Engineer: What surface does this 66-residue minibinder cover on its target, an AAA family ATPase from Actinomycetes?

The target sequence is: MIVWINGPFGGGKTTLATTLRNELPGAVVTDPEEIGFVLRQVFPGKYADFQDNPAWRPLVAQLVIHCHRENGGRPVLVPMTLLRRSYAAEIHDAVRTTGVPLRHLLLHARPDTVAARIDTDPEYPGDEARSAKVRAFRRGRLPRYTEAFADWLAADAEVIDTTGLAPRQVADRALELLATGGPEGGGR

The starting binder is: SDEEERRRGFSEEQRELVRRWIREVYRISGSKPAVDLLQEVYRQSEDGDLSKIEAAYKGLMRAFSR

Folding the sequences together gives this model.
Amino acid sequence: MIVWINGPFGGGKTTLATTLRNELPGAVVTDPEEIGFVLRQVFPGKYADFQDNPAWRPLVAQLVIHCHRENGGRPVLVPMTLLRRSYAAEIHDAVRTTGVPLRHLLLHARPDTVAARIDTDPEYPGDEARSAKVRAFRRGRLPRYTEAFADWLAADAEVIDTTGLAPRQVADRALELLATGGPEGGGR
Amino acid sequence: SDEEERRRGFSEEQRELVRRWIREVYRISGSKPAVDLLQEVYRQSEDGDLSKIEAAYKGLMRAFSR
Repeated sequence: MIVWINGPFGGGKTTLATTLRNELPGAVVTDPEEIGFVLRQVFPGKYADFQDNPAWRPLVAQLVIHCHRENGGRPVLVPMTLLRRSYAAEIHDAVRTTGVPLRHLLLHARPDTVAARIDTDPEYPGDEARSAKVRAFRRGRLPRYTEAFADWLAADAEVIDTTGLAPRQVADRALELLATGGPEGGGR
Repeated sequence: SDEEERRRGFSEEQRELVRRWIREVYRISGSKPAVDLLQEVYRQSEDGDLSKIEAAYKGLMRAFSR
């Protein structure tokens, strides 16, 4: 299966992916940001967000499909923020067309909880100017997450409410979901 | 075409290297979008400069090979 781990910036996606890799037999983590860095390097300044590059979505779909094949059908974990419904459809429908099971997990938290996590996270200890820039960027993205959650993510994903949960508890919830075949009784 | 590539300053050896990179990306990834990206980068390359297509090739191979 391919497990897409979605959520806001600072939502714990990478932490969950690392924990699941250690606990799901043969699981691997893939990083769609690597494709984005290639596109940004080759076409500098063409797109502010590399997800908007029309090449990024097809390449990411091919990458995760390829990783799943090379992993012998064992789990592939994909920690990546996807907030546009059409971009998620491009990638996830391409995966589903291959017959590979896709699980869309959402690490959700209330906006005030996410804001508090952003404000208290020392991204660059000892470099307050750089840390402030990262916090401002992440806070500027919160409205997009809130809108996407209400518009489509709450209905499209298997939601884990991380509000008040430690990373271990989030991982236990994810493992429980993945063992049961999803919120609709395994209809996928 | 070979003639267009020569006009852009690419030697026969450079053209063979680009064909090898495209073939290897396809062999590893099976990805037409990855091949299309390399071809587009090469089409925009001039003055015998392969640095951008080489960077794209290495980045794609790293992603698809881990």

Analyst: It covers two helical stretches and an adjoining loop, where hydrophobic side chains lie among polar and charged ones. Every structure and outcome here is predicted from models of the complex, with nothing measured.

Engineer: What does Leu37Gln do in the binder's third helix?

Analyst: Leu37 rests against the target's Leu39 and Phe43. The mutation is predicted to be strongly deleterious, and the binder has no reliable placement afterward. A polar amide is probably a poor substitute for leucine against two hydrophobic side chains.

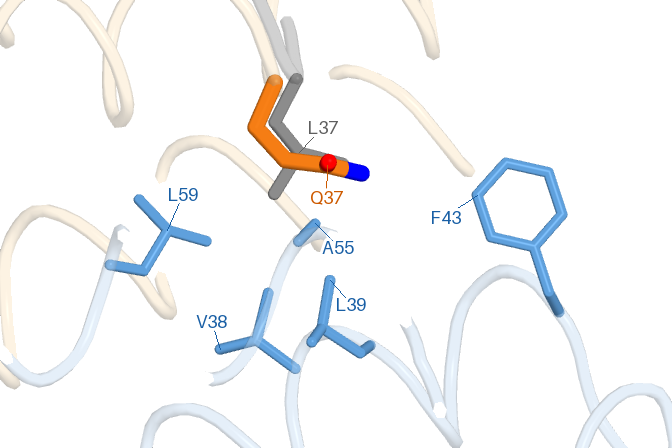
Leu37Gln near the target's Leu39 and Phe43, with the old side chain gray, the new one orange and target residues blue. In every panel, a dashed line is a polar contact in that particular model; only those that persist from model to model count as bonds in the text.

Engineer: What about Ile28Met together with Phe64Val?

Analyst: Ile28, in the binder's second helix, grazes the target's His66. Phe64, in its fourth, lies against the target's Gln62, Leu63 and His66, with a backbone hydrogen bond to that histidine. This design comes out far behind the start in the prediction, and its position on the target is uncertain. Losing the large aromatic ring is a plausible cause, but the two effects cannot be separated.

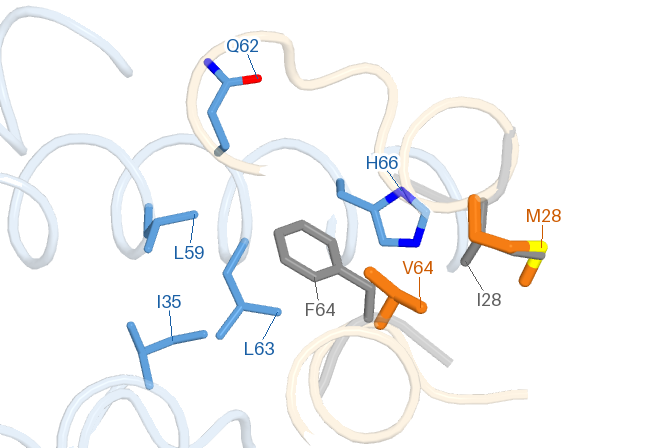
Phe64Val and Ile28Met, laid onto the earlier pose near the target's Gln62, Leu63 and His66.

Engineer: And Lys52Arg, in the fourth helix?

Analyst: Lys52 makes only light contact with the target's Val42. The swap is predicted to be neutral, so the start remains the best design so far. Arginine forms a hydrogen bond to the backbone of Val42, yet one long, positive side chain seems to serve as well as the other.

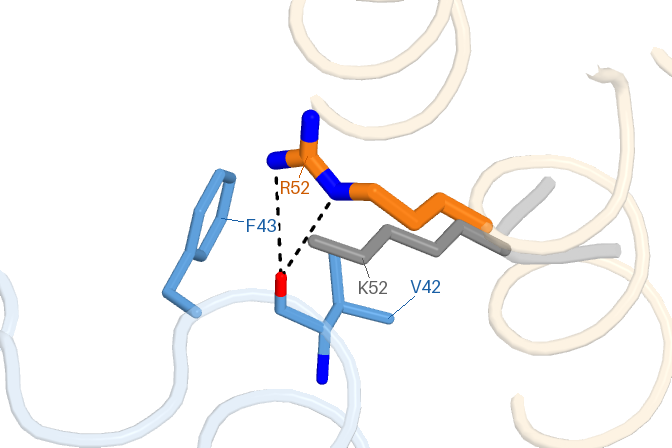
Lys52Arg beside the target's Val42 and Phe43.

Engineer: How does Ala34Leu fare with Leu37Ser?

Analyst: Both are in the third helix, where Ala34 just reaches the target's Leu59 and Leu37 covers its Leu39 and Phe43. The pair makes a much poorer predicted binder than the start, with no dependable pose. That fits a need for a hydrophobic residue at 37, as glutamine suggests, although extra bulk at 34 may contribute.

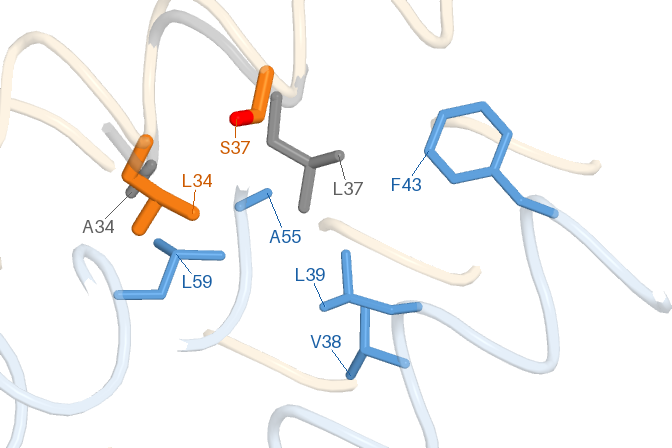
Leu37Ser and Ala34Leu, laid onto the earlier pose near the target's Leu39, Phe43 and Leu59.

Engineer: What happens with Ile28Val?

Analyst: Ile28 has just that glancing contact with the target's His66. The design comes out level with the start in the prediction and is not kept. Valine brushes the same histidine, so the missing methyl group apparently matters little.

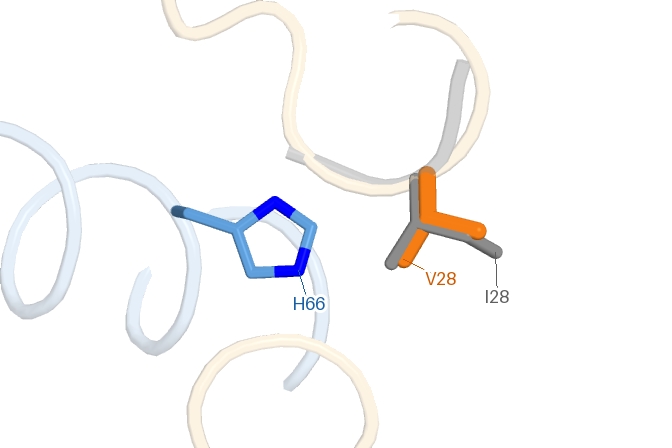
Ile28Val next to the target's His66.

Engineer: And Gly30Asn?

Analyst: Gly30 sits in the loop after the second helix, just within reach of the target's Gln62. Predicted binding is about the same, and glycine stays. Asparagine keeps the faint contact, probably too peripheral to make a difference.

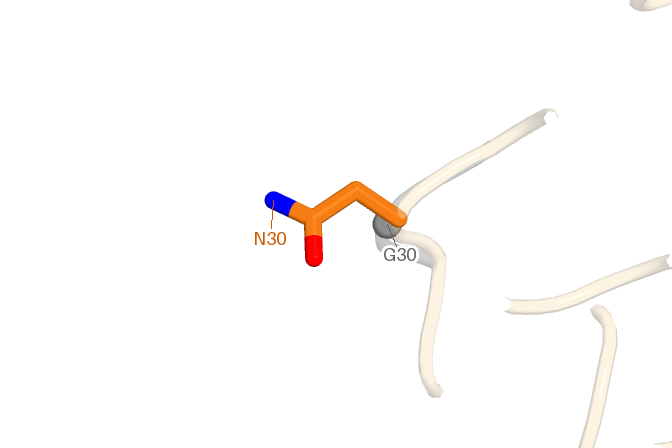
Gly30Asn, with no target residue close enough to be drawn.

Engineer: What comes of combining Ser29Tyr and Gln44Trp?

Analyst: Ser29, in the second helix, skims the target's His66, while Gln44, in the third, skims its Phe43. This design is predicted to bind far more weakly than the start. No trustworthy arrangement of the complex emerges. Either large ring might crowd the interface or disturb the binder's fold, and neither can be singled out.

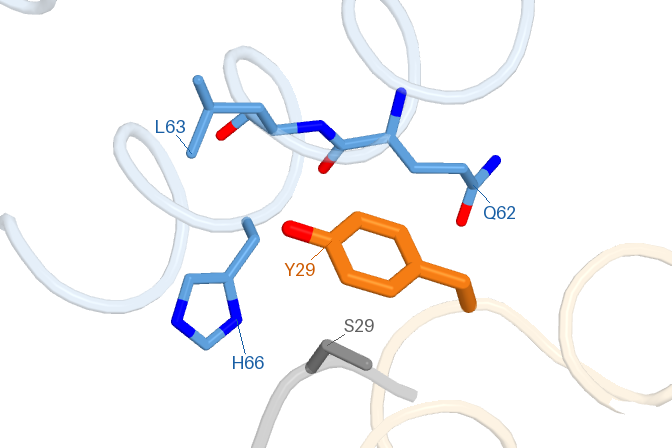
Ser29Tyr, laid onto the earlier pose near the target's Gln62, Leu63 and His66.

Engineer: How about Ile28Met with Val41Met?

Analyst: Ile28 lies at the fringe by the target's His66, and Val41, in the third helix, nestles against its Val42 and Phe43. Together the mutations are predicted to be highly deleterious, leaving the binder's placement unresolved. Methionine may be too long for the space valine fills. However, Ile28Met is also in the design with Phe64Val and never appears alone, so it could be responsible in both.

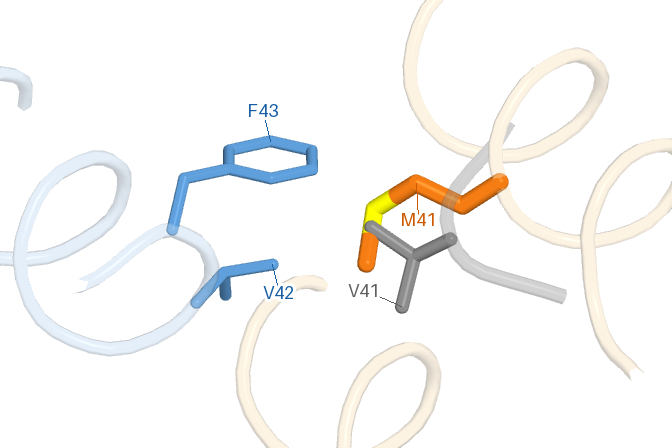
Val41Met beside the target's Val42 and Phe43.

Engineer: What does Gln44Glu do?

Analyst: Gln44 has only its slight contact with the target's Phe43. This design comes out ahead in the prediction and becomes the best design so far. Glu44 lightly contacts both Phe43 and the target's Lys46, and the binder's Glu40 now settles against Phe43. A negative charge near that loop lysine may be what helps.

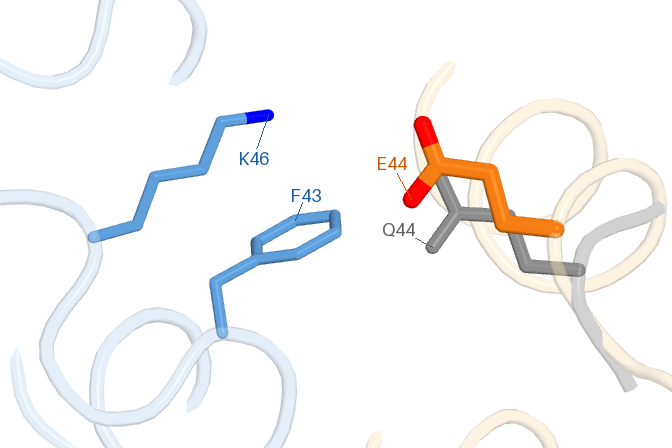
Gln44Glu near the target's Phe43 and Lys46.

Engineer: With Glu44 in place, what about Ala55Ile?

Analyst: The binder's Ala55, in the fourth helix, sits against the target's Gln41. The result is a better predicted binder, and the mutation is carried forward. Isoleucine keeps that contact and also reaches the target's Val42, probably burying hydrophobic surface that alanine is too small to cover.

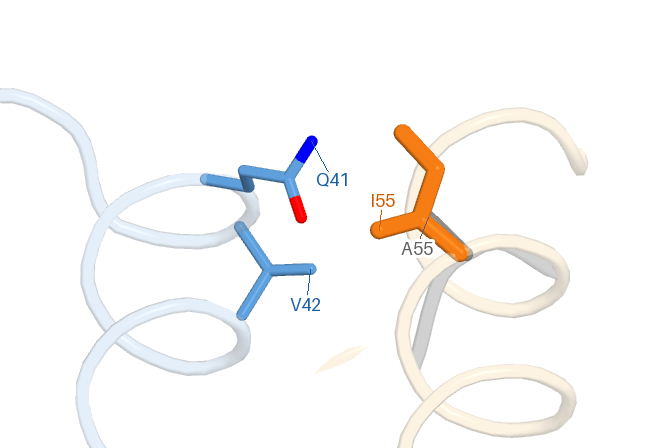
Ala55Ile beside the target's Gln41 and Val42.

Engineer: What if Glu44Gln now restores the glutamine?

Analyst: Glu44 is in light contact with the target's Phe43 and Lys46. Against the best design so far, the reversal is predicted to be neutral, so Glu44 stays. Glutamine grazes only Phe43, and the binder's Glu40 loses its packing there. The contacts don't explain why gaining these interactions helps while losing them costs nothing evident. Perhaps the charge matters less once Ile55 is present.

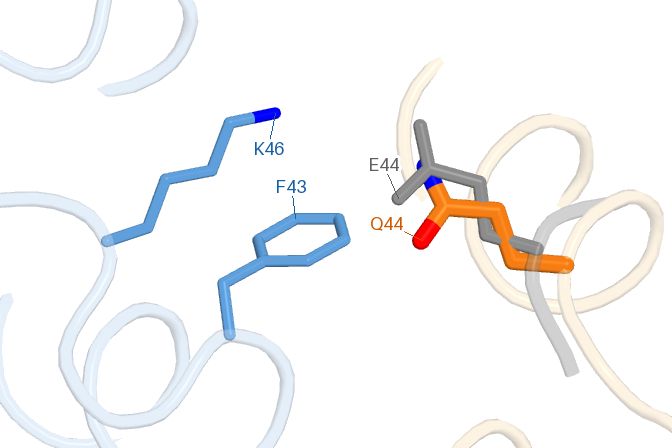
Glu44Gln near the target's Phe43 and Lys46.

Engineer: And Lys52Ile?

Analyst: In the best design so far, Lys52 leans on the target's Val42. With isoleucine, the design is predicted to bind much more weakly and is set aside. Ile52 still meets Val42, but the binder's Ile55 no longer does. A side chain branched close to the backbone may interfere with its neighbour's packing in a way that flexible lysine and arginine need not.

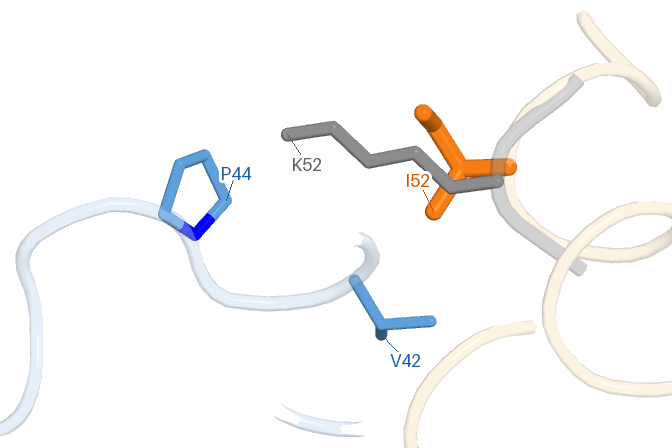
Lys52Ile beside the target's Val42 and Pro44.

Engineer: How does Gly59Phe fare?

Analyst: The binder's Gly59, in the fourth helix, scarcely reaches the target's Val38. The prediction puts this design on a par with the best design so far, and it is not kept. The ring lies across the target's Glu34, Ile35 and Val38. The binder's Glu44 also gains packing with the target's Phe43 and a salt bridge to its Lys46, while the binder's Lys52 meets the target's Pro44. Why all this brings no advantage is unclear from the contacts.

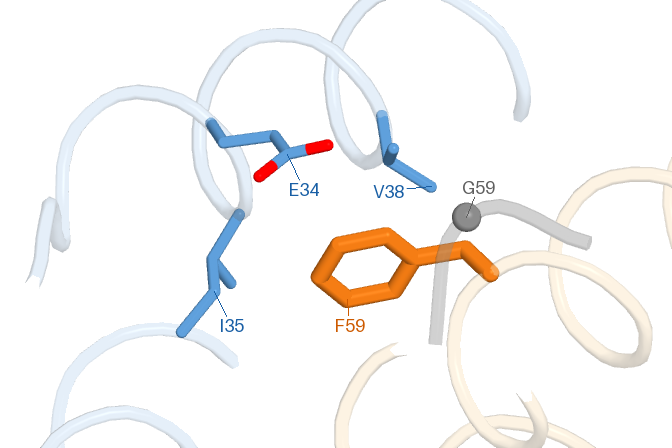
Gly59Phe near the target's Glu34, Ile35 and Val38.

Engineer: What about Arg66Lys, at the binder's C-terminus?

Analyst: Arg66 has no lasting contact with the target in the best design so far. The mutation leaves predicted binding essentially unchanged, so arginine stays. Lysine forms a salt bridge with the target's Glu34, and the binder's Ala63 settles against the target's Leu63. A charge pair on a presumably mobile chain end may be worth little.

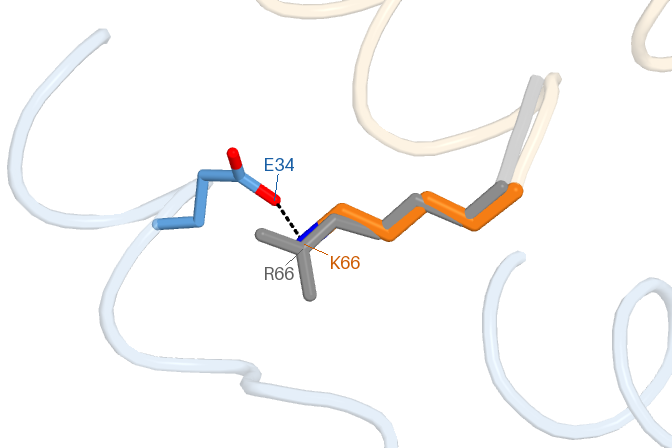
Arg66Lys near the target's Glu34.

Engineer: And Ile53Val together with Ala63Ile?

Analyst: Both are in the fourth helix. Ile53 makes no consistent target contact, while Ala63 brushes the target's Glu34, Ile35 and Leu63. This design is predicted to bind more tightly, and both mutations are kept. Ile63 fits snugly against those same residues, Val53 stays out of the interface, and the binder's Glu44 gains a salt bridge to the target's Lys46. Fuller hydrophobic packing at the binder's position 63 is a plausible reason, but an indirect effect of Val53 cannot be excluded.

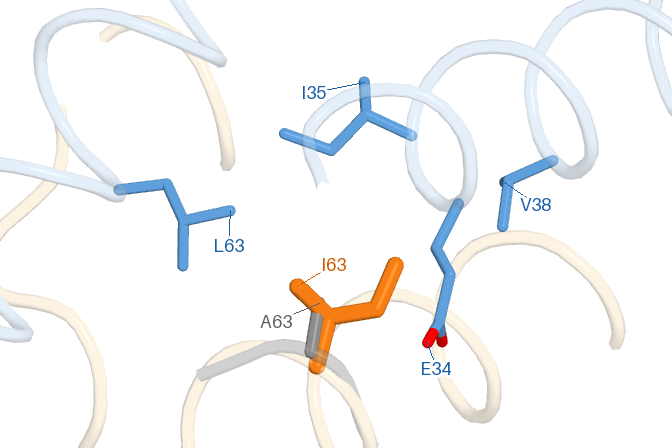
Ala63Ile among the target's Glu34, Ile35, Val38 and Leu63.

Engineer: What does Ile22Lys do?

Analyst: Ile22, in the second helix, has no persistent contact with the target. The mutation is predicted to be neutral and is not carried forward. Lysine makes no steady contact either, which probably explains why so different a side chain is tolerated.

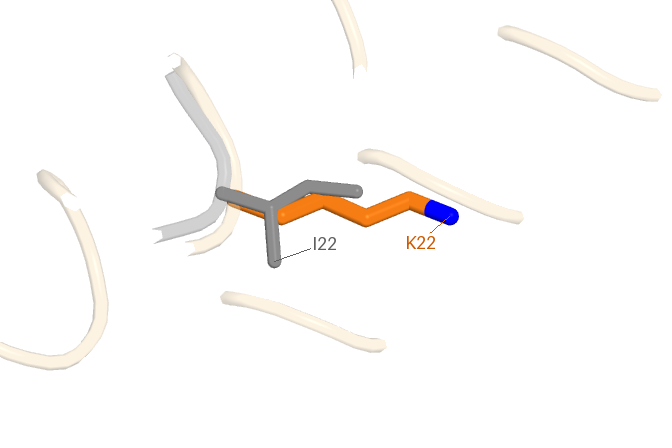
Ile22Lys, with no target residue near enough to be shown.

Engineer: Which design is best overall?

Analyst: The one carrying Gln44Glu, Ile53Val, Ala55Ile and Ala63Ile. It is a far better predicted binder than the start, with a confidently modelled interface.

Its sequence is: SDEEERRRGFSEEQRELVRRWIREVYRISGSKPAVDLLQEVYRESEDGDLSKVEIAYKGLMRIFSR

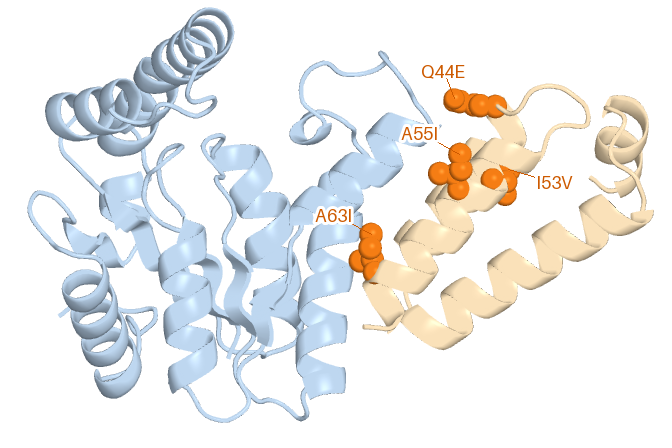
The whole final complex, with the target pale blue, the binder pale orange and side chains that differ from the start as orange spheres.

Engineer: So what does this target want from a binder?

Analyst: The predictions favor a closely fitted hydrophobic centre. The clearest cases are the binder's Leu37, against the target's Leu39, Phe43 and Leu59, and the binder's Ile55, against the target's Gln41 and Val42. Paired mutations give less direct support to compact Val41 by the target's Val42 and Phe43, Ile63 by its Ile35 and Leu63, and aromatic Phe64 by its Gln62, Leu63 and His66. The binder's Ser31 and Pro33 also cover the area around the target's Gln62, though no design varies them.

Around that centre, the best model pairs opposite charges: the binder's Glu40 and Glu44 with the target's Lys46, and the binder's Arg62 and Arg66 with the target's Glu34. Added salt bridges or packing do not always improve predicted binding, however. On the binder, the predictions favor keeping a long, flexible lysine or arginine at 52, and avoiding isoleucine there, polar residues at 37, and large aromatics at 29 and 44 together. They also weigh against combining methionine at 28 with either methionine at 41 or valine at 64.